# Side-chain substitutions in a minibinder against a tail assembly chaperone

The starting design was an 82-residue minibinder that lay against its target, a tail assembly chaperone, with three helices.

Target sequence: MSTKKNKTDKFEEFRSRAMKIAEKSGQKSKSTVTDEPFILGEEYGFEPPIEIDKPVYTDRLALMQATQRQDVVSCLKIFFKADFPRFLSVMNTTGDDAELITLGISQAIFEHFYGIDVDQFDGGFPMLSI

Starting binder sequence: SEAELKAAMKELKALAKEMKPSREKQKAEVEKIVAALGPENVSKGKKFFIRKEVARKMPESAQKLAAEMQRVAWQIIVLKIQ

This is the structural model for those sequences.
């Protein structure tokens, strides 16, 4: 039976990124750490695009504290700042996939700014544990 | 520091090795459920939910080990943010 185009297909790269943690061990990361903004463009439904700047010192301290608590929501609030409600509004349109897509986006942001190789976390649980 | 990061990575690797038998059991159970539902009927989001439910039903010792792996993983992230 043919499948219809999934209206959240635009987020497939983030779903796939999040699923890799549970499906593979030893996948090498070759990401390039960059100081450029992390951009979620209009192709995802963000009009205008969401631009996340690399956290400045005081935000980095807050980010470290939220990370120590395993508080992904606080981490995302720190990254998205005033754009966080708009991010959530778009995620609310993705139905049951919202948690998986959010996990993939958070992993992409951490990889983008800090080169974190989340693919080496050989866990049955995703990093969104809250 | 680089020494702390290396130690945390080594700890995570050791925990992953200890978790491997439980991880294999979880994977087999997930694939059994997916096969019973028909793979074409199971989206990535639904498979993600199935994995969480299978993990939640594991013995307490496996759940505690997984939690410790999560703690070390987040510690690595903190060290990378510094």

Binder helix 3 supplied much of the packing, with W74, I77, V78 and I81 along a target surface that included L63, M64, T67, V72 and F110. On helix 2, F48 sat among target M19, L100 and L103, while K44 and K52 formed salt bridges with target E12 and E99. Helix 1 rested on target Q120, F121 and D122.

All structures and effects of substitutions described here were predicted by computer, not measured. Each design was compared with its parent, the best design up to that point.

## F48Q

The F48Q design came out behind the starting design in the prediction. Binder F48 had packed against target M19, E99, L100 and L103, whereas glutamine reached only L100. A smaller, polar side chain probably could not replace the aromatic ring in this largely hydrophobic patch.

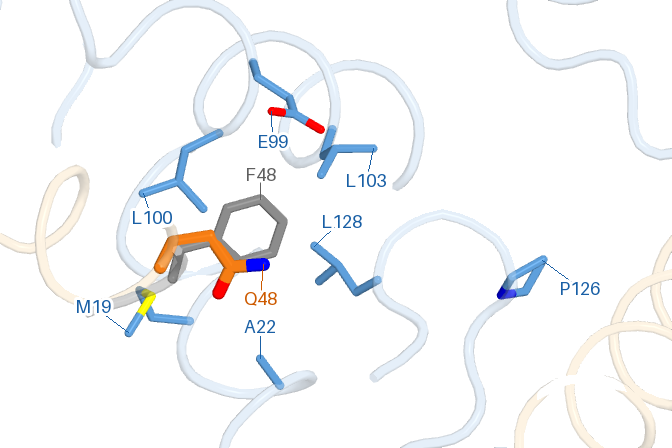
F48Q near target M19, E99, L100 and L103, with the old side chain gray, the new one orange and target residues blue. These views use one predicted model apiece and draw its polar contacts as dashes; the text follows the consensus of the predictions, so the two can differ.

## R23D/Q70K

R23D/Q70K was far less likely to bind, by the model, which could not place it reliably. In the parent, binder R23 grazed target D122, and binder Q70 hydrogen-bonded to the backbone of target P126. An aspartate near D122 might have been repelled, but the effects of the two substitutions could not be separated.

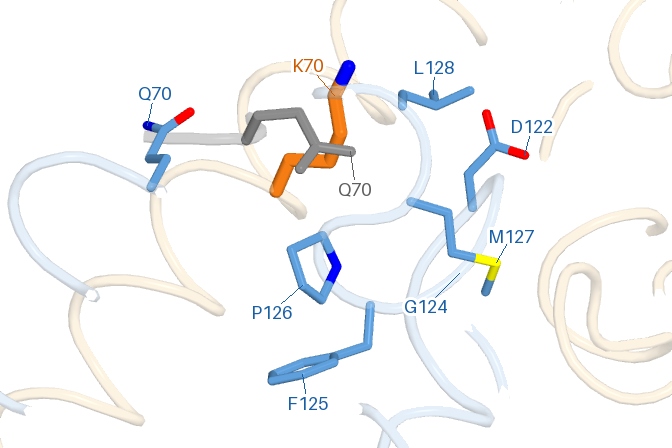
Q70K near target Q70, P126 and M127.

## L12M/K80D

The calculation strongly disfavored L12M/K80D and gave no dependable binding position. Binder L12 had rested on target F121, and K80 on target I116. Methionine preserves hydrophobic character, while aspartate reverses the charge and shortens the chain, making K80D the more drastic change, though not a proven cause.

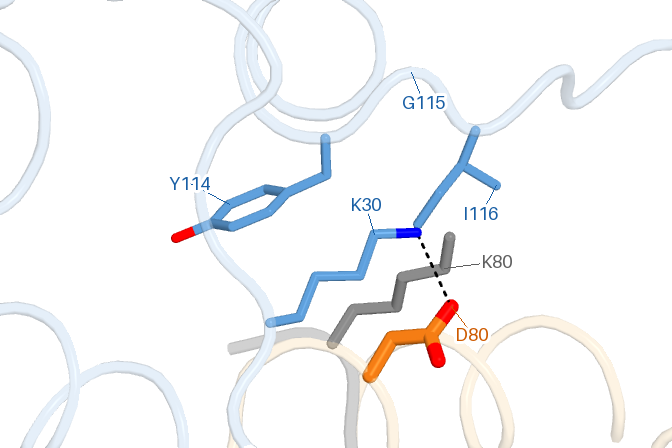
K80D near target K30, Y114 and I116.

## V78N

With V78N, predicted affinity increased. Valine had packed against target M64, T67 and Q68, and asparagine instead formed hydrogen bonds to T67 and the M64 backbone. The site evidently offered polar partners that a small amide could use and valine could not. Elsewhere, binder R51 traded its contact with target M19 for a hydrogen bond to the A22 backbone. This design became the parent.

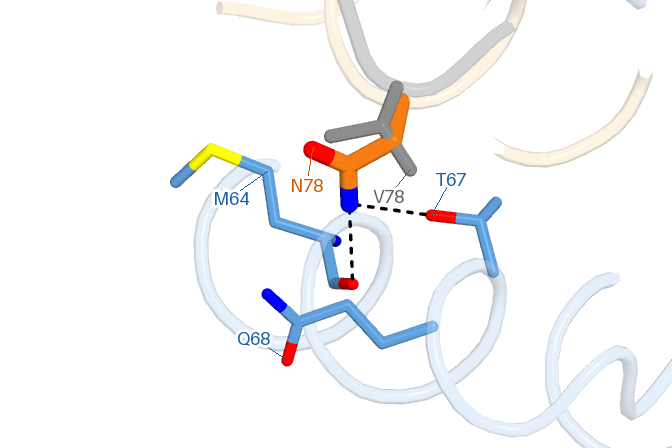
V78N beside target M64, T67 and Q68.

## R51H/Q82V

R51H/Q82V fell far behind in the prediction, with no well-defined complex. Binder R51 had reached the backbone of target A22, while the terminal Q82 lay on target M64 and hydrogen-bonded through its own backbone to target R60. Histidine lacks arginine's reach and valine branches close to the backbone, so either could have disturbed these contacts.

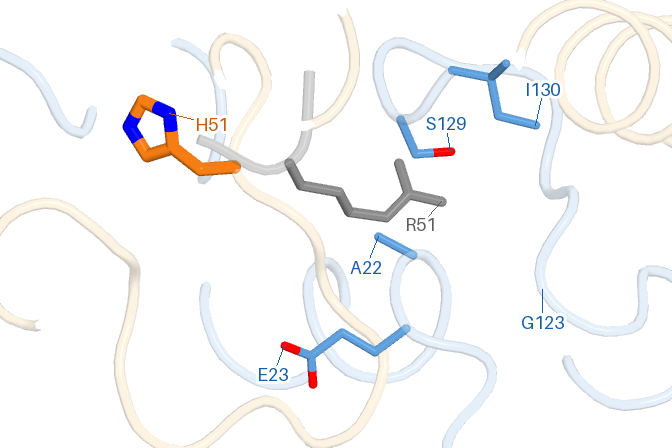
R51H overlaid on the parent's pose, near target A22 and E23.

## K20P/Q82M

K20P/Q82M was expected to reduce affinity. Binder M82 still packed on target M64, but the backbone hydrogen bond to target R60 disappeared. Binder K20 had only brushed target K24, and proline made no lasting contact. The lost bond or proline's tendency to disrupt a helix could account for the decline.

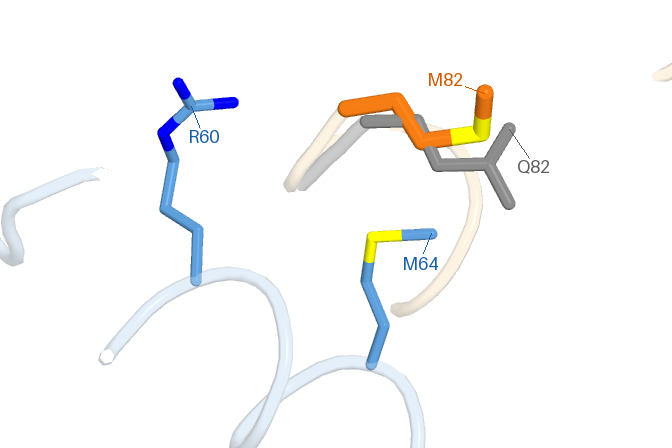
Q82M beside target R60 and M64.

## A66L/I81Y

For A66L/I81Y, predicted affinity decreased sharply, and the binder's position was uncertain. Binder A66 had no persistent target contact, but I81 was nestled among target R60, L63, M64, F110 and Y114. Tyrosine may have been too bulky for that pocket, although leucine at position 66 could also have contributed.

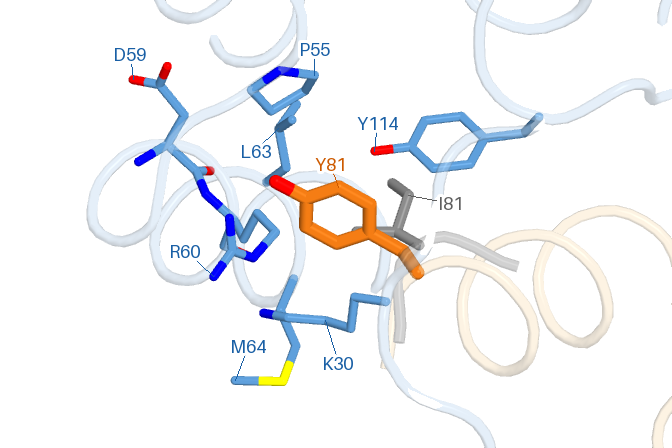
I81Y among target R60, L63, M64 and Y114.

## K52W

K52W made the design much less likely to bind, by the model. Lysine had formed a salt bridge with target E99, whereas tryptophan packed against target L128. The binder shifted, also losing the salt bridge from its K47 to target E23. The new hydrophobic contact apparently could not make up for the lost charge pairing and the displacement.

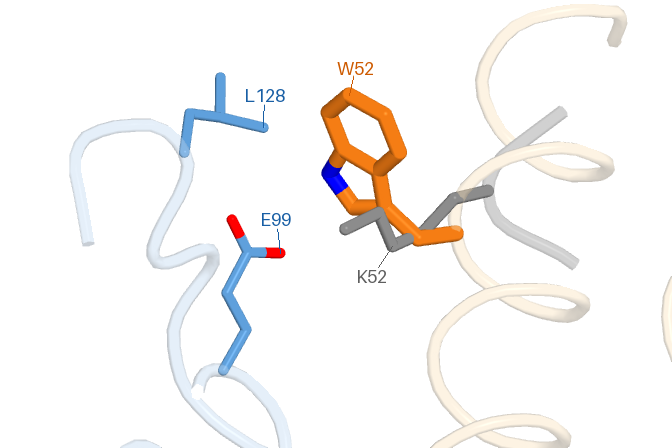
K52W near target E99 and L128.

## K80E

K80E was strongly disfavored by the calculation. Glutamate kept lysine's packing on target I116 and even added a salt bridge to target K30. Farther away, however, binder A16 lost target D122, and binder K44 lost target E12. The local contacts did not explain the large decline, a reminder that a new salt bridge need not improve a whole interface.

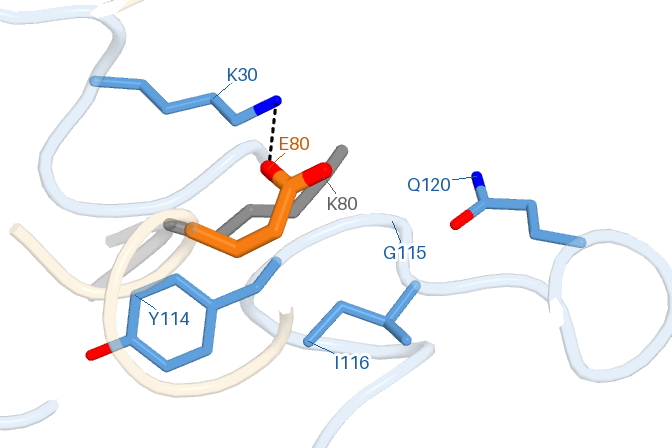
K80E near target K30 and I116.

## A73L

A73L came out about level in the prediction, and the parent was retained. Alanine had touched target F121 and P126, while leucine touched F121 and M127. Binder R23 gained a salt bridge to target D122 as binder K47 lost its own to target E23. The larger side chain seemed to rearrange contacts without a net benefit.

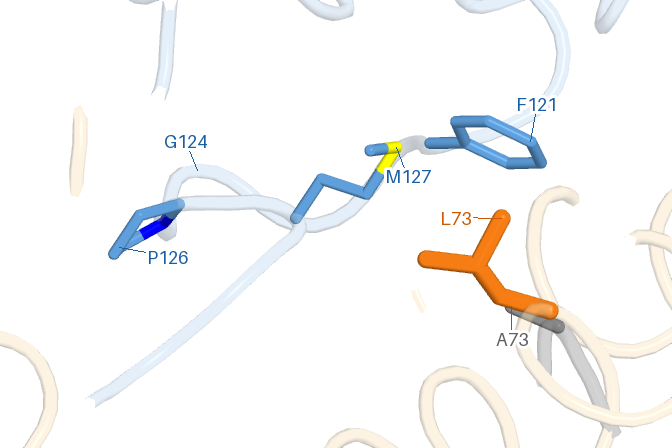
A73L near target F121, P126 and M127.

## R51I/Q70L

R51I/Q70L was expected to reduce affinity substantially. Binder I51 made no stable target contact, giving up arginine's hydrogen bond to target A22. Binder L70 packed against the target's own Q70 instead of P126, and the binder moved on the surface. Both substitutions replaced polar groups with hydrocarbon, which may have suited these sites poorly, but neither was tested alone.

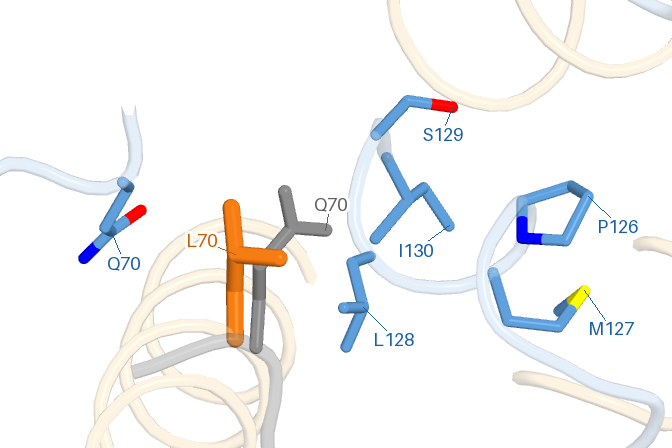
Binder Q70L near target Q70, P126 and M127.

## K44E/Q70R

The calculation favored K44E/Q70R, which became the parent. Binder K44 had contacted target E12, R15, S16 and M19, whereas E44 packed only on R15, giving up the E12 salt bridge. Binder R70 merely grazed target Q70 in place of glutamine's packing on P126, and binder R51 lost its hydrogen bond to target A22. These contacts did not account for the gain. A negative charge near target R15 may have helped, but no salt bridge appeared there and the credit belonged to the pair.

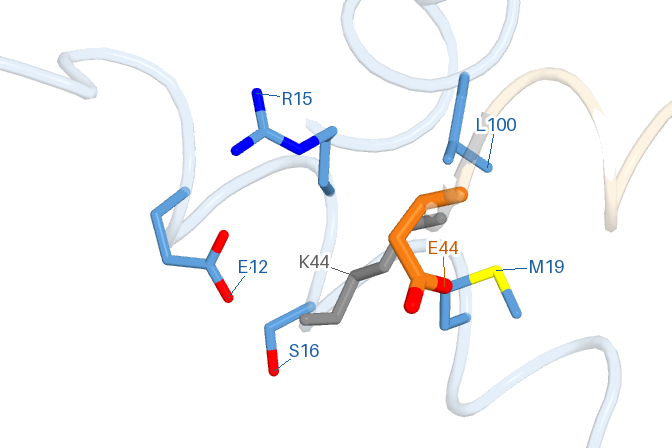
K44E near target E12, R15 and M19.

## E4A/A73G

E4A/A73G came out ahead in the prediction and was carried forward. Binder position 4 had no steady contact before or after, and position 73 exchanged a faint contact with target F121 for one with P126. The gains lay elsewhere: binder R23 hydrogen-bonded to the backbone of target I130, F48 packed against I130, and R51 regained the target A22 backbone. Glycine may have let the target's C-terminal tail settle differently, but leucine had also been tolerated here, and E4A could have played a part.

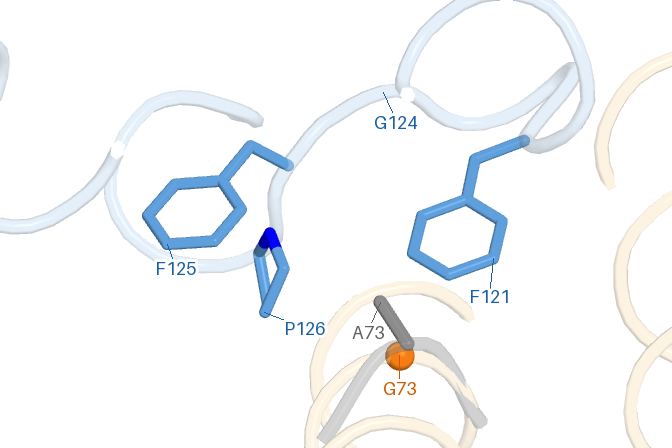
A73G near target F121, F125 and P126.

## P39I

Predicted affinity decreased steeply with P39I, and no reliable complex emerged. Binder P39 lay in a loop and had no regular contact with the target, so lost contacts offered no explanation. Proline restricts the backbone and may have helped hold the loop that leads into helix 2.

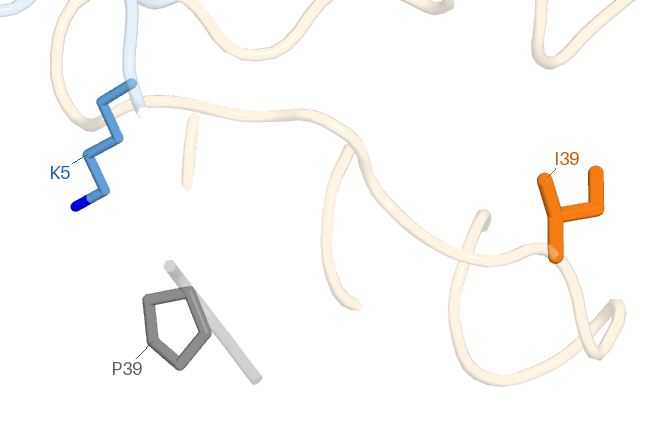
P39I overlaid on the parent's pose, with target K5.

## E44G/Q82E

E44G/Q82E left the binder far less likely to bind, by the model, and without a settled position. In the parent, binder E44 packed on target R15 and M19, and Q82 contacted target R60 and M64. Glycine removed a side chain and may have loosened helix 2, while glutamate added charge at the terminus. Either could have been responsible.

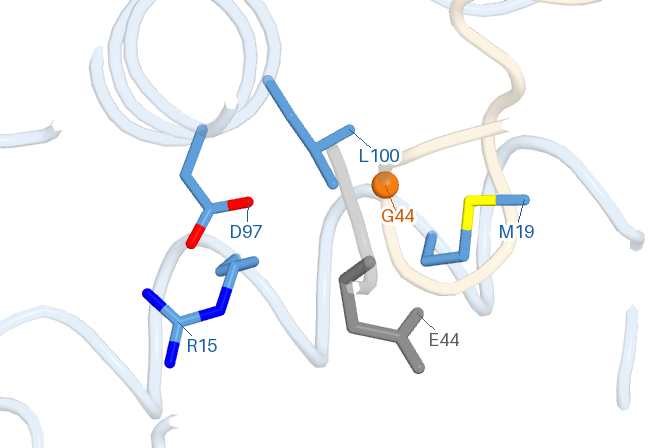
E44G overlaid on the parent's pose, near target R15 and M19.

## R23S/R51H

R23S/R51H finished far behind in the prediction, which could not locate it with confidence. Binder R23 had hydrogen-bonded to target S129 and the I130 backbone, while R51 packed on target M19 and bonded to the A22 backbone. The shorter replacements probably could not span those distances, though their individual costs remained unknown.

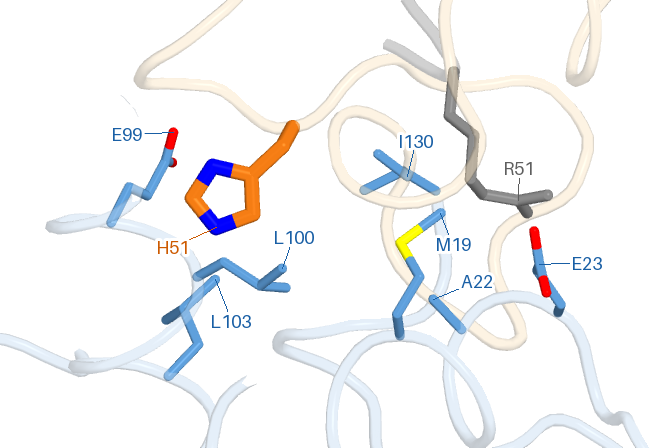
R51H overlaid on the parent's pose, near target M19, A22 and E23.

## E40I/I81L

The calculation heavily disfavored E40I/I81L and yielded no trustworthy arrangement. Binder E40 had no sustained target contact, while I81 packed among target R60, L63, M64 and Y114. The pocket may have distinguished isoleucine's shape from leucine's, but E40I lay beside the sensitive P39 and could equally have disturbed that loop.

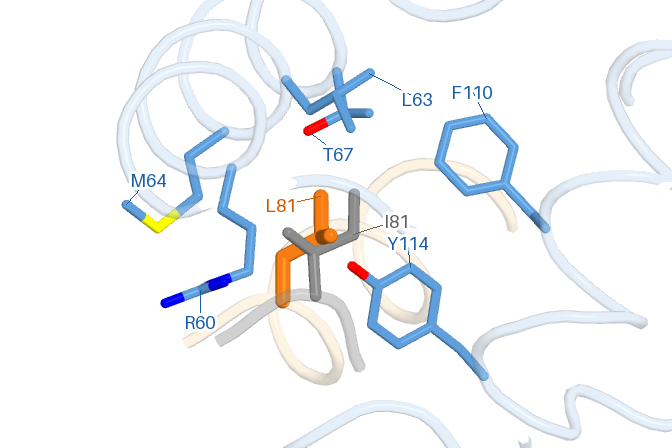
I81L among target R60, L63, M64 and Y114.

## The final design and what the target favors

The best design overall carried E4A/K44E/Q70R/A73G/V78N. It came out far ahead of the starting design in the prediction, with a confidently modelled interface.

Final binder sequence: SEAALKAAMKELKALAKEMKPSREKQKAEVEKIVAALGPENVSEGKKFFIRKEVARKMPESAQKLAAEMRRVGWQIINLKIQ

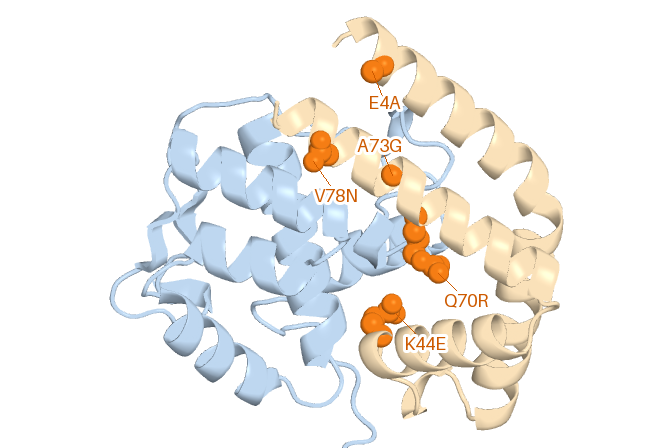
The final complex, with the target pale blue, the binder pale orange and side chains that differ from the start as orange spheres.

The predictions favored a hydrophobic core with well-placed polar groups around it. On binder helix 2, single substitutions supported an aromatic ring at position 48, against target M19, L100 and L103, and lysine at 52, paired with target E99. On helix 3, they supported a small amide at 78, bonding to target M64 and T67, and lysine over glutamate at 80. Binder W74, I76 and I77 supplied further hydrophobic packing but were never varied.

Other preferences rested only on paired substitutions. The calculation favored keeping isoleucine at binder position 81, in the pocket by target L63 and Y114, glutamine at 82, and long arginines at 23 and 51 to reach target backbone groups. It also favored glutamate at 44, near target R15, together with arginine at 70, which finally hydrogen-bonded to the backbone of target S129. Position 73 accommodated glycine, alanine or leucine.

The changes to avoid, by these predictions, were glutamine in place of binder F48, tryptophan in place of K52, an acidic residue at 80, and isoleucine in place of the loop proline at 39, even though that proline made no steady contact with the target.